User: How does this antibody Fv sit on its target, a DUF86 domain-containing protein from Rhizobiaceae?

Target: MKREHRIRSLLERIRSASLDAHELLGASDLSEFRTNLLVQRGVGMSLLMASESVVQLEAFSPDFVAEHPEIDWVTIRGMRNRMVHGYFDINLDYLYQTAKHEALDLVRIVDSLIHIYPEGE

Starting design: VH: QVQLVQSGAEVKKPGSSVKVSCKASGGTFVKYVISWVRQAPGQGLEWMGSIKITTGKTNYAQKFQGRVTITADESTSTAYMELSSLRSEDTAVYYCARQLGPFLDHWGQGTLVTVSS VL: DIQMTQSPSSVSASVGDRVTITCRASQGISSSLNWYQQKPGKAPKLLIYAASKLDSGVPSRFSGSGSGTDFTLTISSLQPEDFATYYCQQGSSGITFGQGTKVEIK

Folding the sequences together gives this model.
């Protein structure tokens, strides 16, 4: 698998998982989110999948990291680590704000970049 | 949500300088890269330069190289644009905007700088 | 420098009309073309990024297409709030704006 195809694949996973987090939250407000376990778990798992894919991209291509300082690699890796090591202690308000306001930034970054990287065979 | 709030209007004499501020708030996944764009009365948009707030790394449009200085204070999430040796043709509205890769997704309200004798 | 040329410079149109604005880059920019709307006295607002992706909250009557050097913004059925100036912008090499297209009431 060529390096460009792997980068494209990881970008697509980041996009899909980030969009899922936002869409699973839907029109829920914070108070609804705090009481809906199903939505909490869907959003949480989607954000974990997105952040894990960011960590994998960071590990796979240091050159990509250097070329894309607009992504806060440290903050996203920190979120991934907190979710892996302490999911049940995670702040629900943080999860809500991330899905509602931050996840779409990753979607838009990927949409701006994806045309550079060819689909794999 | 990301918000950008700029300093107020300025009236300046030719030959002086102006420093416009842009305070950013909101957003956590994306580090702030702030671009500065100006618009003279009745004219189009003109990119001046950018800064990454966390590192202070700048990029300048060649037209403004030597006259514009873009700086940042990470502790207050504030970017600054200073334009020196002002001329009447520098009269414009100066915008800051968050740059997300190749596009500008959030804009400040604009700062009118008027250069007149 | 990549130069961006918009056409037309202005459009006179009625509510309900289909409006098409074109933007040409002096060299290939792939899909790194963005569209902004600006109303008098207001900051520009991002409408479309990556040639064809609508920004959040942008009505579906707006669409973008194109790749390489030739790009189009289309408003399928013009509404009263759409009378504004529209700018294209390339982000492939630095940042460069087109000169703008003013959409006015006929």
């Amino acid at each position: 698998m060529k390096r460009e195809h792997r980068i494209r694949s990881l970008l697509e996973r980041i996009r899909s998982a980030s969009l899922d987090a936002h869409e699973l939250l839907g029109a829920s407000d914070l108070s609804e989110f705090r009481t809906n376990l199903l939505v909490q778990r869907g959003v949480g798992m989607s954000l974990l999948m997105a952040s894990e894919s960011v960590v994998q991209l960071e590990a796979f291509s240091p050159d990509f990291v250097a070329e894309h300082p607009e992504i806060d690699w440290v903050t996203i890796r920190g979120m991934r680590n907190r979710m892996v090591h302490g999911y049940f202690d995670i702040n629900l308000d943080y999860l809500y704000q991330t899905a509602k306001h931050e996840a779409l930034d990753l979607v838009r970054i990927v949409d701006s970049l994806i045309h550079i990287y060819p689909e794999g065979e | 949500q990301v918000q950008l709030v700029q300093s107020g209007a300025e009236v300046k004499k030719p030959g002086s300088s102006v420093k416009v501020s842009c305070k950013a708030s909101g957003g956590t996944f994306v580090k702030y890269v702030i671009s500065w764009v100006r618009q003279a009365p009745g004219q189009g948009l003109e990119w001046m330069g950018s800064i990454k707030i966390t590192t202070g790394k700048t990029n300048y449009a060649q037209k403004f190289q030597g006259r514009v200085t873009i700086t940042a204070d990470e502790s207050t999430s504030t970017a600054y644009m200073e334009l020196s040796s002002l001329r009447s043709e520098d009269t414009a509205v100066y915008y800051c905007a968050r740059q997300l890769g190749p596009f500008l997704d959030h804009w400040g309200q604009g700062t009118l700088v008027t250069v007149s004798s | 420098d990549i130069q961006m040329t918009q056409s037309p410079s202005s459009v006179s149109a009625s509510v309900g009309d289909r409006v098409t604005i074109t933007c040409r880059a002096s060299q290939g920019i792939s899909s790194s073309l963005n569209w902004y709307q600006q109303k008098p006295g207001k900051a520009p607002k991002l409408l479309i990024y990556a040639a064809s992706k609508l920004d959040s909250g942008v009505p579906s009557r707006f669409s973008g297409s194109g790749s390489g050097t030739d790009f189009t913004l289309t408003i399928s059925s013009l509404q009263p709030e759409d009378f504004a100036t529209y700018y294209c912008q390339q982000g492939s090499s630095g940042i460069t704006f087109g000169q703008g297209t003013k959409v006015e009431i006929k």

Advisor: All structures and binding effects here are computed, not measured. Numbering is sequential along each chain; H: and L: mark the antibody's heavy and light chains, and target residues have no prefix.

In CDR-H1, H:Phe29 lies among Ile76, Met79, Thr98, Glu102 and Leu106, while its backbone and that of H:Lys31 hydrogen-bond to the target loop at Asp72 and Glu70. On a neighbouring helix, H:Arg98 forms a salt bridge with Asp105. Arg108 pairs with H:Asp105 and L:Asp55 and touches H:Phe103 and L:Tyr49, which also hydrogen-bonds to Asp111.

User: What does H:Arg98Ser/H:Phe103Tyr/L:Ser32Arg do?

Advisor: It is expected to hurt binding. Serine cannot replace the salt bridge from H:Arg98 to Asp105, tyrosine adds a hydroxyl to the ring beside Arg108, and arginine replaces a serine with no stable contact. The mutant has no reliable pose, so blaming the lost bridge is only a guess.

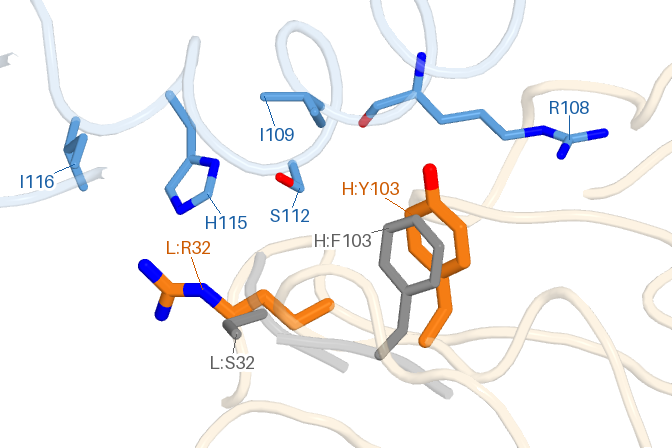
H:Phe103Tyr and L:Ser32Arg near target Arg108, Ser112 and His115, with old side chains gray, new ones orange and target residues blue. Only one of the repeated predictions is pictured each time, with dashes for its possible hydrogen bonds; the discussion ignores those that don't recur across predictions.

User: What about L:Ser56Phe?

Advisor: This one is expected to help. The CDR-L2 serine has no steady partner, whereas phenylalanine settles against Leu19, Leu104, Val107 and Arg108. Covering that largely hydrophobic patch probably outweighs a lost backbone hydrogen bond from H:Phe29 to Glu102. The mutant becomes the parent sequence.

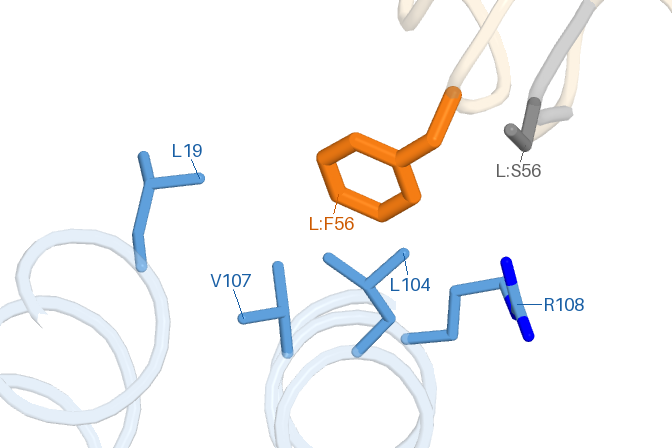
L:Ser56Phe with target Leu19, Leu104, Val107 and Arg108.

User: And H:Phe29Tyr/H:Pro102Leu?

Advisor: Predicted binding is essentially unchanged, so the parent sequence stays. Tyrosine keeps the phenylalanine's contacts and adds Ala103, while leucine in CDR-H3 only grazes Ser112, as proline does.

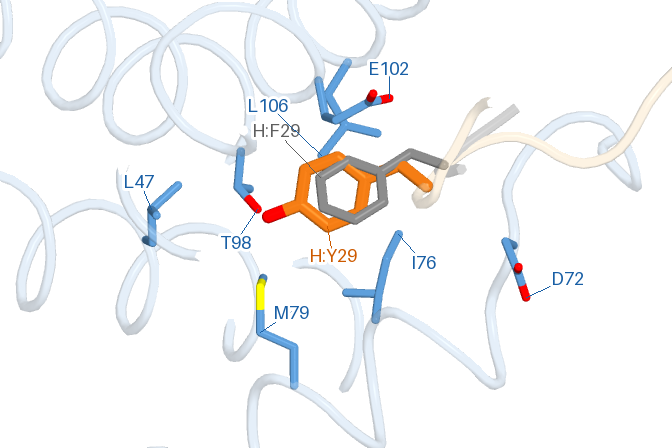
H:Phe29Tyr among target Ile76, Met79, Thr98 and Leu106.

User: How does H:Lys31Glu/H:Arg98Asn/H:Pro102Met fare?

Advisor: It is expected to hurt badly, and no pose can be trusted. Glutamate replaces a lysine beside acidic Glu70 and Asp72, which could cause repulsion, and asparagine gives up the salt bridge to Asp105. Methionine replaces a proline at the margin. Their separate effects are unknown.

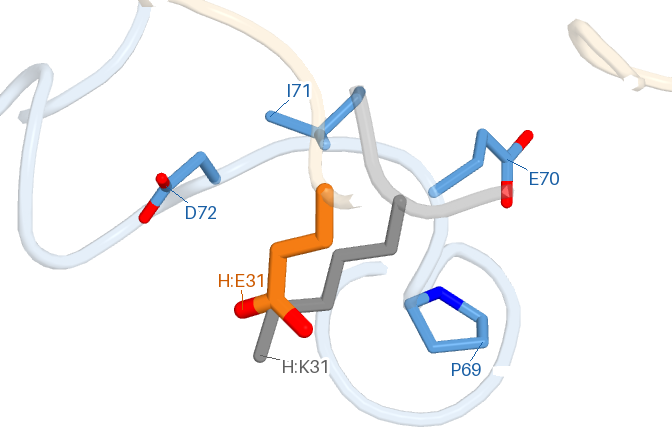
H:Lys31Glu beside target Pro69, Glu70, Ile71 and Asp72.

User: What happens with H:Phe29Ala/H:Phe103Ala/L:Phe56His?

Advisor: The combination is expected to hurt severely. The alanines remove the rings resting on the Ile76/Leu106 pocket and on Arg108, and histidine is more polar than the phenylalanine covering Leu104 and Val107. Lost hydrophobic packing is a plausible cause, though the mutant's placement is too uncertain to show it.

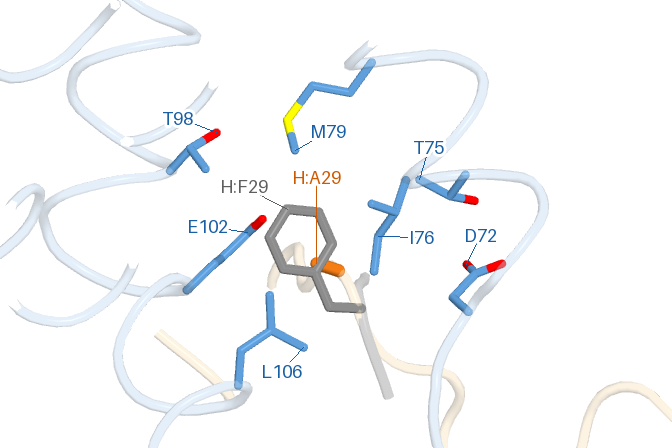
H:Phe29Ala with target Ile76, Met79, Thr98 and Leu106.

User: And H:Lys52Arg/L:Ser32Tyr?

Advisor: Together they are expected to help, and both enter the parent sequence. Neither old residue holds a steady contact. Now the CDR-H2 arginine reaches Pro69 and the CDR-L1 tyrosine rests on His115, which also gains a hydrogen bond from L:Ser30. Longer reach at the edges may explain the gain, but neither mutation can be credited alone.

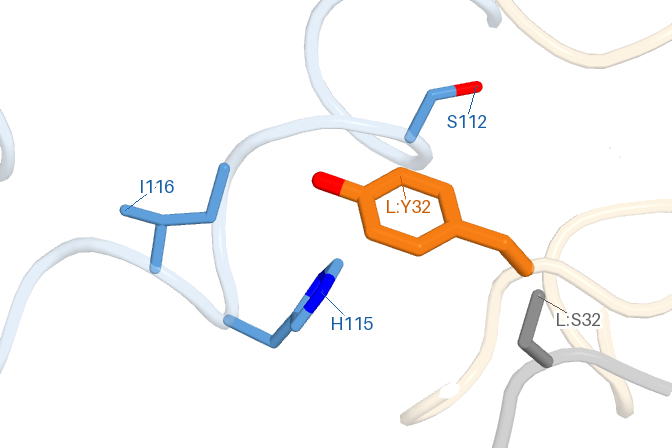
L:Ser32Tyr near target Ser112, His115 and Ile116.

User: What does H:Phe29Leu do?

Advisor: It is expected to help, and it is carried forward. Leucine keeps the backbone bond to Asp72 and the packing on Ile76, Glu102 and Leu106, but lets go of Met79 and Thr98, while H:Leu100 leaves Ile109. A branched aliphatic chain may fit more comfortably than a ring, though the contacts alone do not explain the gain.

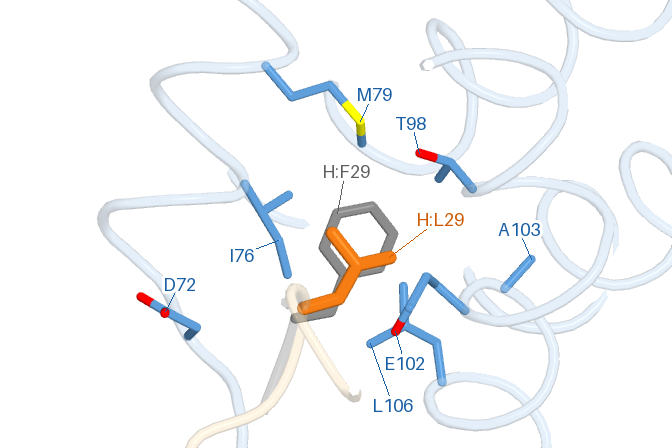
H:Phe29Leu among target Ile76, Met79, Glu102 and Leu106.

User: How about H:Leu100Phe/H:Asp105Gly?

Advisor: This pair is expected to hurt a great deal. Phenylalanine extends the leucine's packing from target Asp105 to Arg108 and Ile109, but glycine abandons the salt bridge to Arg108. CDR-H1 also loses a hydrogen bond to Glu102 and a salt bridge between H:Lys31 and Asp72. The added packing apparently cannot offset these losses, and glycine may also loosen CDR-H3.

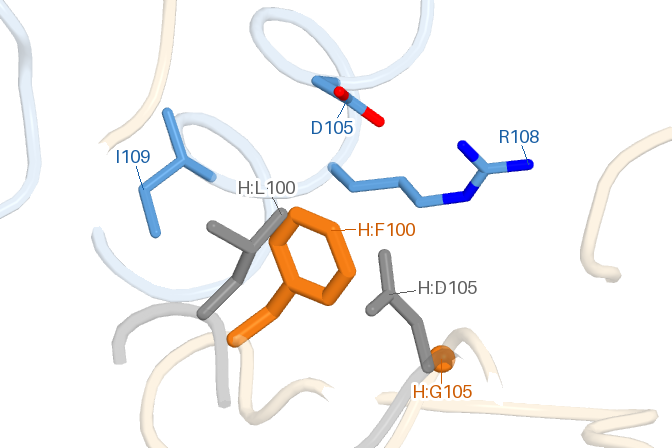
H:Leu100Phe and H:Asp105Gly with target Asp105, Arg108 and Ile109.

User: And H:Thr58Ala/H:Gly101Tyr/H:Pro102Arg?

Advisor: These are expected to help, and all three join the parent sequence. Where glycine has no lasting contact, H:Tyr101 spans His68 and Glu70 on the loop and Ser112 and Leu113 on the helix. H:Leu100 also regains Ile109. H:Arg102 loses the proline's contact with Ser112, and H:58 stays off the target. Tyrosine is the likeliest contributor, although no mutant isolates it.

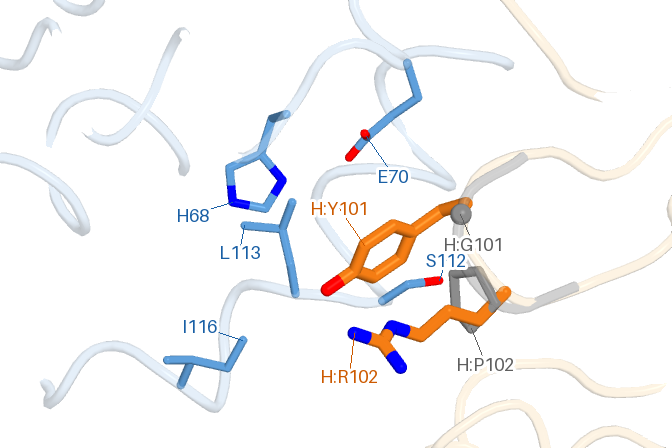
H:Gly101Tyr and H:Pro102Arg near target His68, Glu70, Ser112 and Leu113.

User: What if L:Phe56Ser restores the original residue?

Advisor: The reversal is expected to hurt. Serine uncovers Leu19, Leu104, Val107 and Arg108, supporting the idea that this patch rewards a large hydrophobic side chain. Phenylalanine stays.

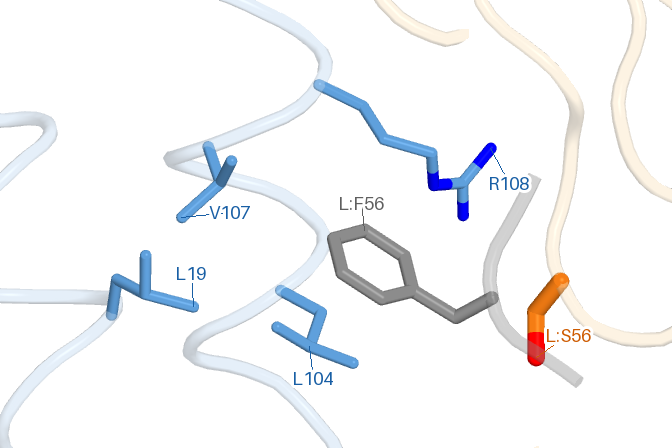
L:Phe56Ser beside target Leu19, Leu104, Val107 and Arg108.

User: What about L:Tyr32Asn?

Advisor: It is expected to make no real difference, and tyrosine is kept. In the current parent sequence the ring merely brushes Ser112 and Ile116, and asparagine brushes Ser112, so this position seems to contribute little.

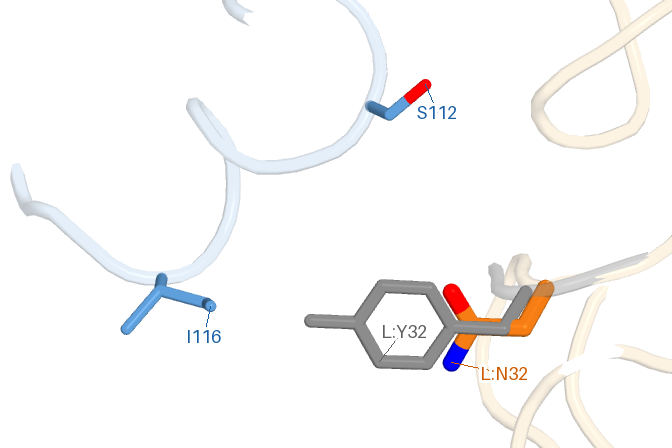
L:Tyr32Asn near target Ser112 and Ile116.

User: And H:Lys31Tyr?

Advisor: That mutation is expected to hurt. Tyrosine still touches Asp72, adds Thr75 and Ile109, and hydrogen-bonds to target Asp105. However, the backbone bond to Glu70 disappears, and H:Leu29 loses both its backbone bond to Asp72 and its contact with Ile76. The ring seems to pull CDR-H1 out of register, and it also removes a positive charge beside an acidic loop.

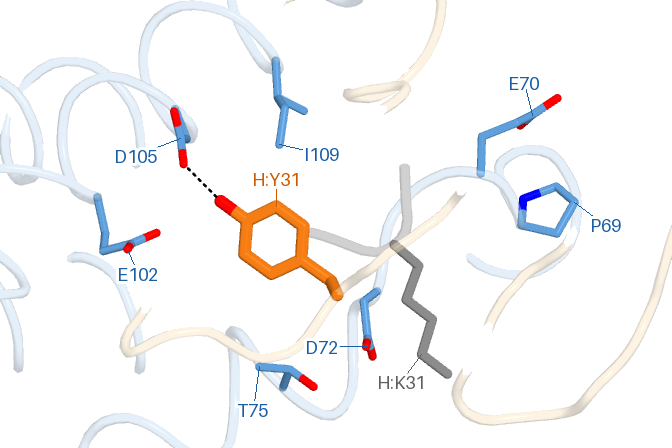
H:Lys31Tyr with target Glu70, Asp72, Thr75, Asp105 and Ile109.

User: How does H:Arg98Met/L:Tyr49Arg do?

Advisor: It is expected to hurt substantially. Methionine loses the salt bridge to Asp105 and finds no other partner. At framework position L:49, arginine swaps the tyrosine's hydrogen bond to Asp111 for a salt bridge, but puts a positive charge against Arg108. L:Phe56 also slips off Leu19. Either the lost bridge or the new repulsion could be responsible.

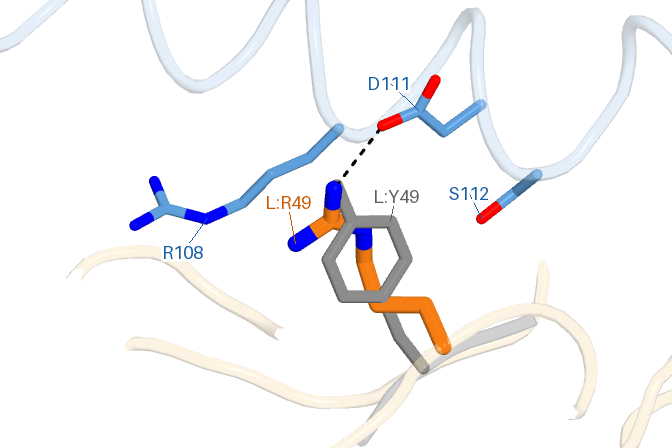
L:Tyr49Arg with target Arg108, Asp111 and Ser112.

User: And H:Leu29Val/H:Tyr101Phe/H:Phe103Tyr?

Advisor: This mutant is expected to hurt sharply. Valine keeps Glu102 and Leu106, but loses the backbone bond to Asp72 and the reach to Ile76 and Met79, which leucine touches in the current parent sequence. H:Phe101 loses His68, while H:Tyr103 rests on Arg108 as before. An underfilled pocket at H:29 is a reasonable suspect, but the mutations are not separated.

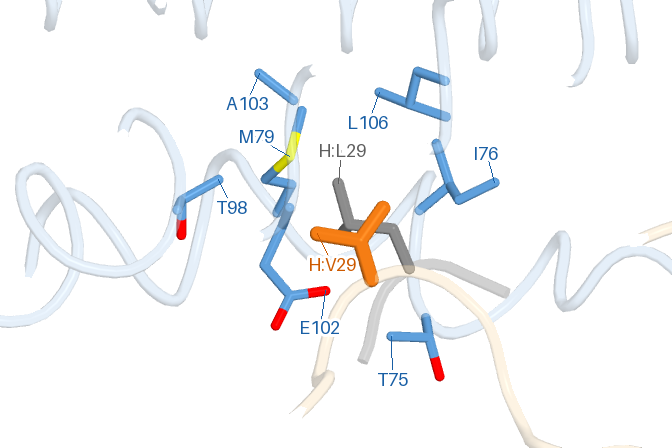
H:Leu29Val with target Ile76, Met79, Glu102 and Leu106.

User: Which design comes out best, and what does this target want?

Advisor: The best carries H:Phe29Leu/H:Lys52Arg/H:Thr58Ala/H:Gly101Tyr/H:Pro102Arg and L:Ser32Tyr/L:Ser56Phe. It is predicted to bind far better than the starting design, with a confidently modelled interface.

Its sequence: VH: QVQLVQSGAEVKKPGSSVKVSCKASGGTLVKYVISWVRQAPGQGLEWMGSIRITTGKANYAQKFQGRVTITADESTSTAYMELSSLRSEDTAVYYCARQLYRFLDHWGQGTLVTVSS VL: DIQMTQSPSSVSASVGDRVTITCRASQGISSYLNWYQQKPGKAPKLLIYAASKLDFGVPSRFSGSGSGTDFTLTISSLQPEDFATYYCQQGSSGITFGQGTKVEIK

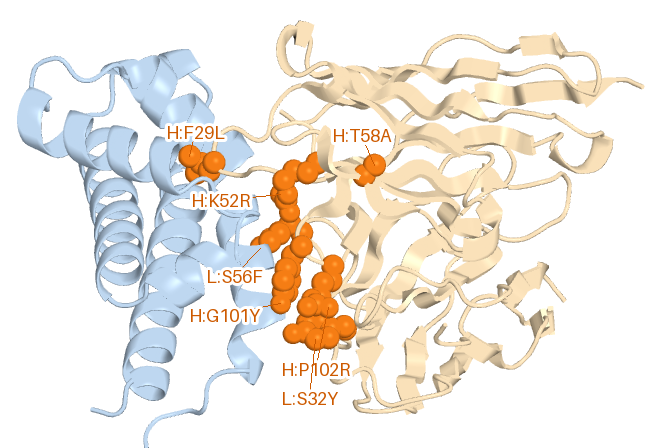
The final complex, with the target pale blue, the binder pale orange and side chains that differ from the start as orange spheres.

The predictions favor hydrophobic side chains at two sites, each supported by single mutations: phenylalanine at L:56 over Leu19, Leu104 and Val107, and leucine at H:29 against Ile76 and Leu106. They also favor tyrosine at H:101 linking loop and helix, though that evidence comes from combined mutations. L:32 appears more forgiving.

Around these, the favored design keeps H:Lys31 by the acidic loop, H:Arg98 paired with target Asp105, and Arg108 surrounded by the acids H:Asp105 and L:Asp55 and the rings of H:Phe103 and L:Tyr49. Mutants that remove the H:98 or H:105 salt bridge, shrink H:29 below leucine or add positive charge at L:49 all fare worse, though always alongside other changes. Above all, the predictions argue against buying extra contacts at the cost of those charge pairs or the backbone bonds to Glu70 and Asp72.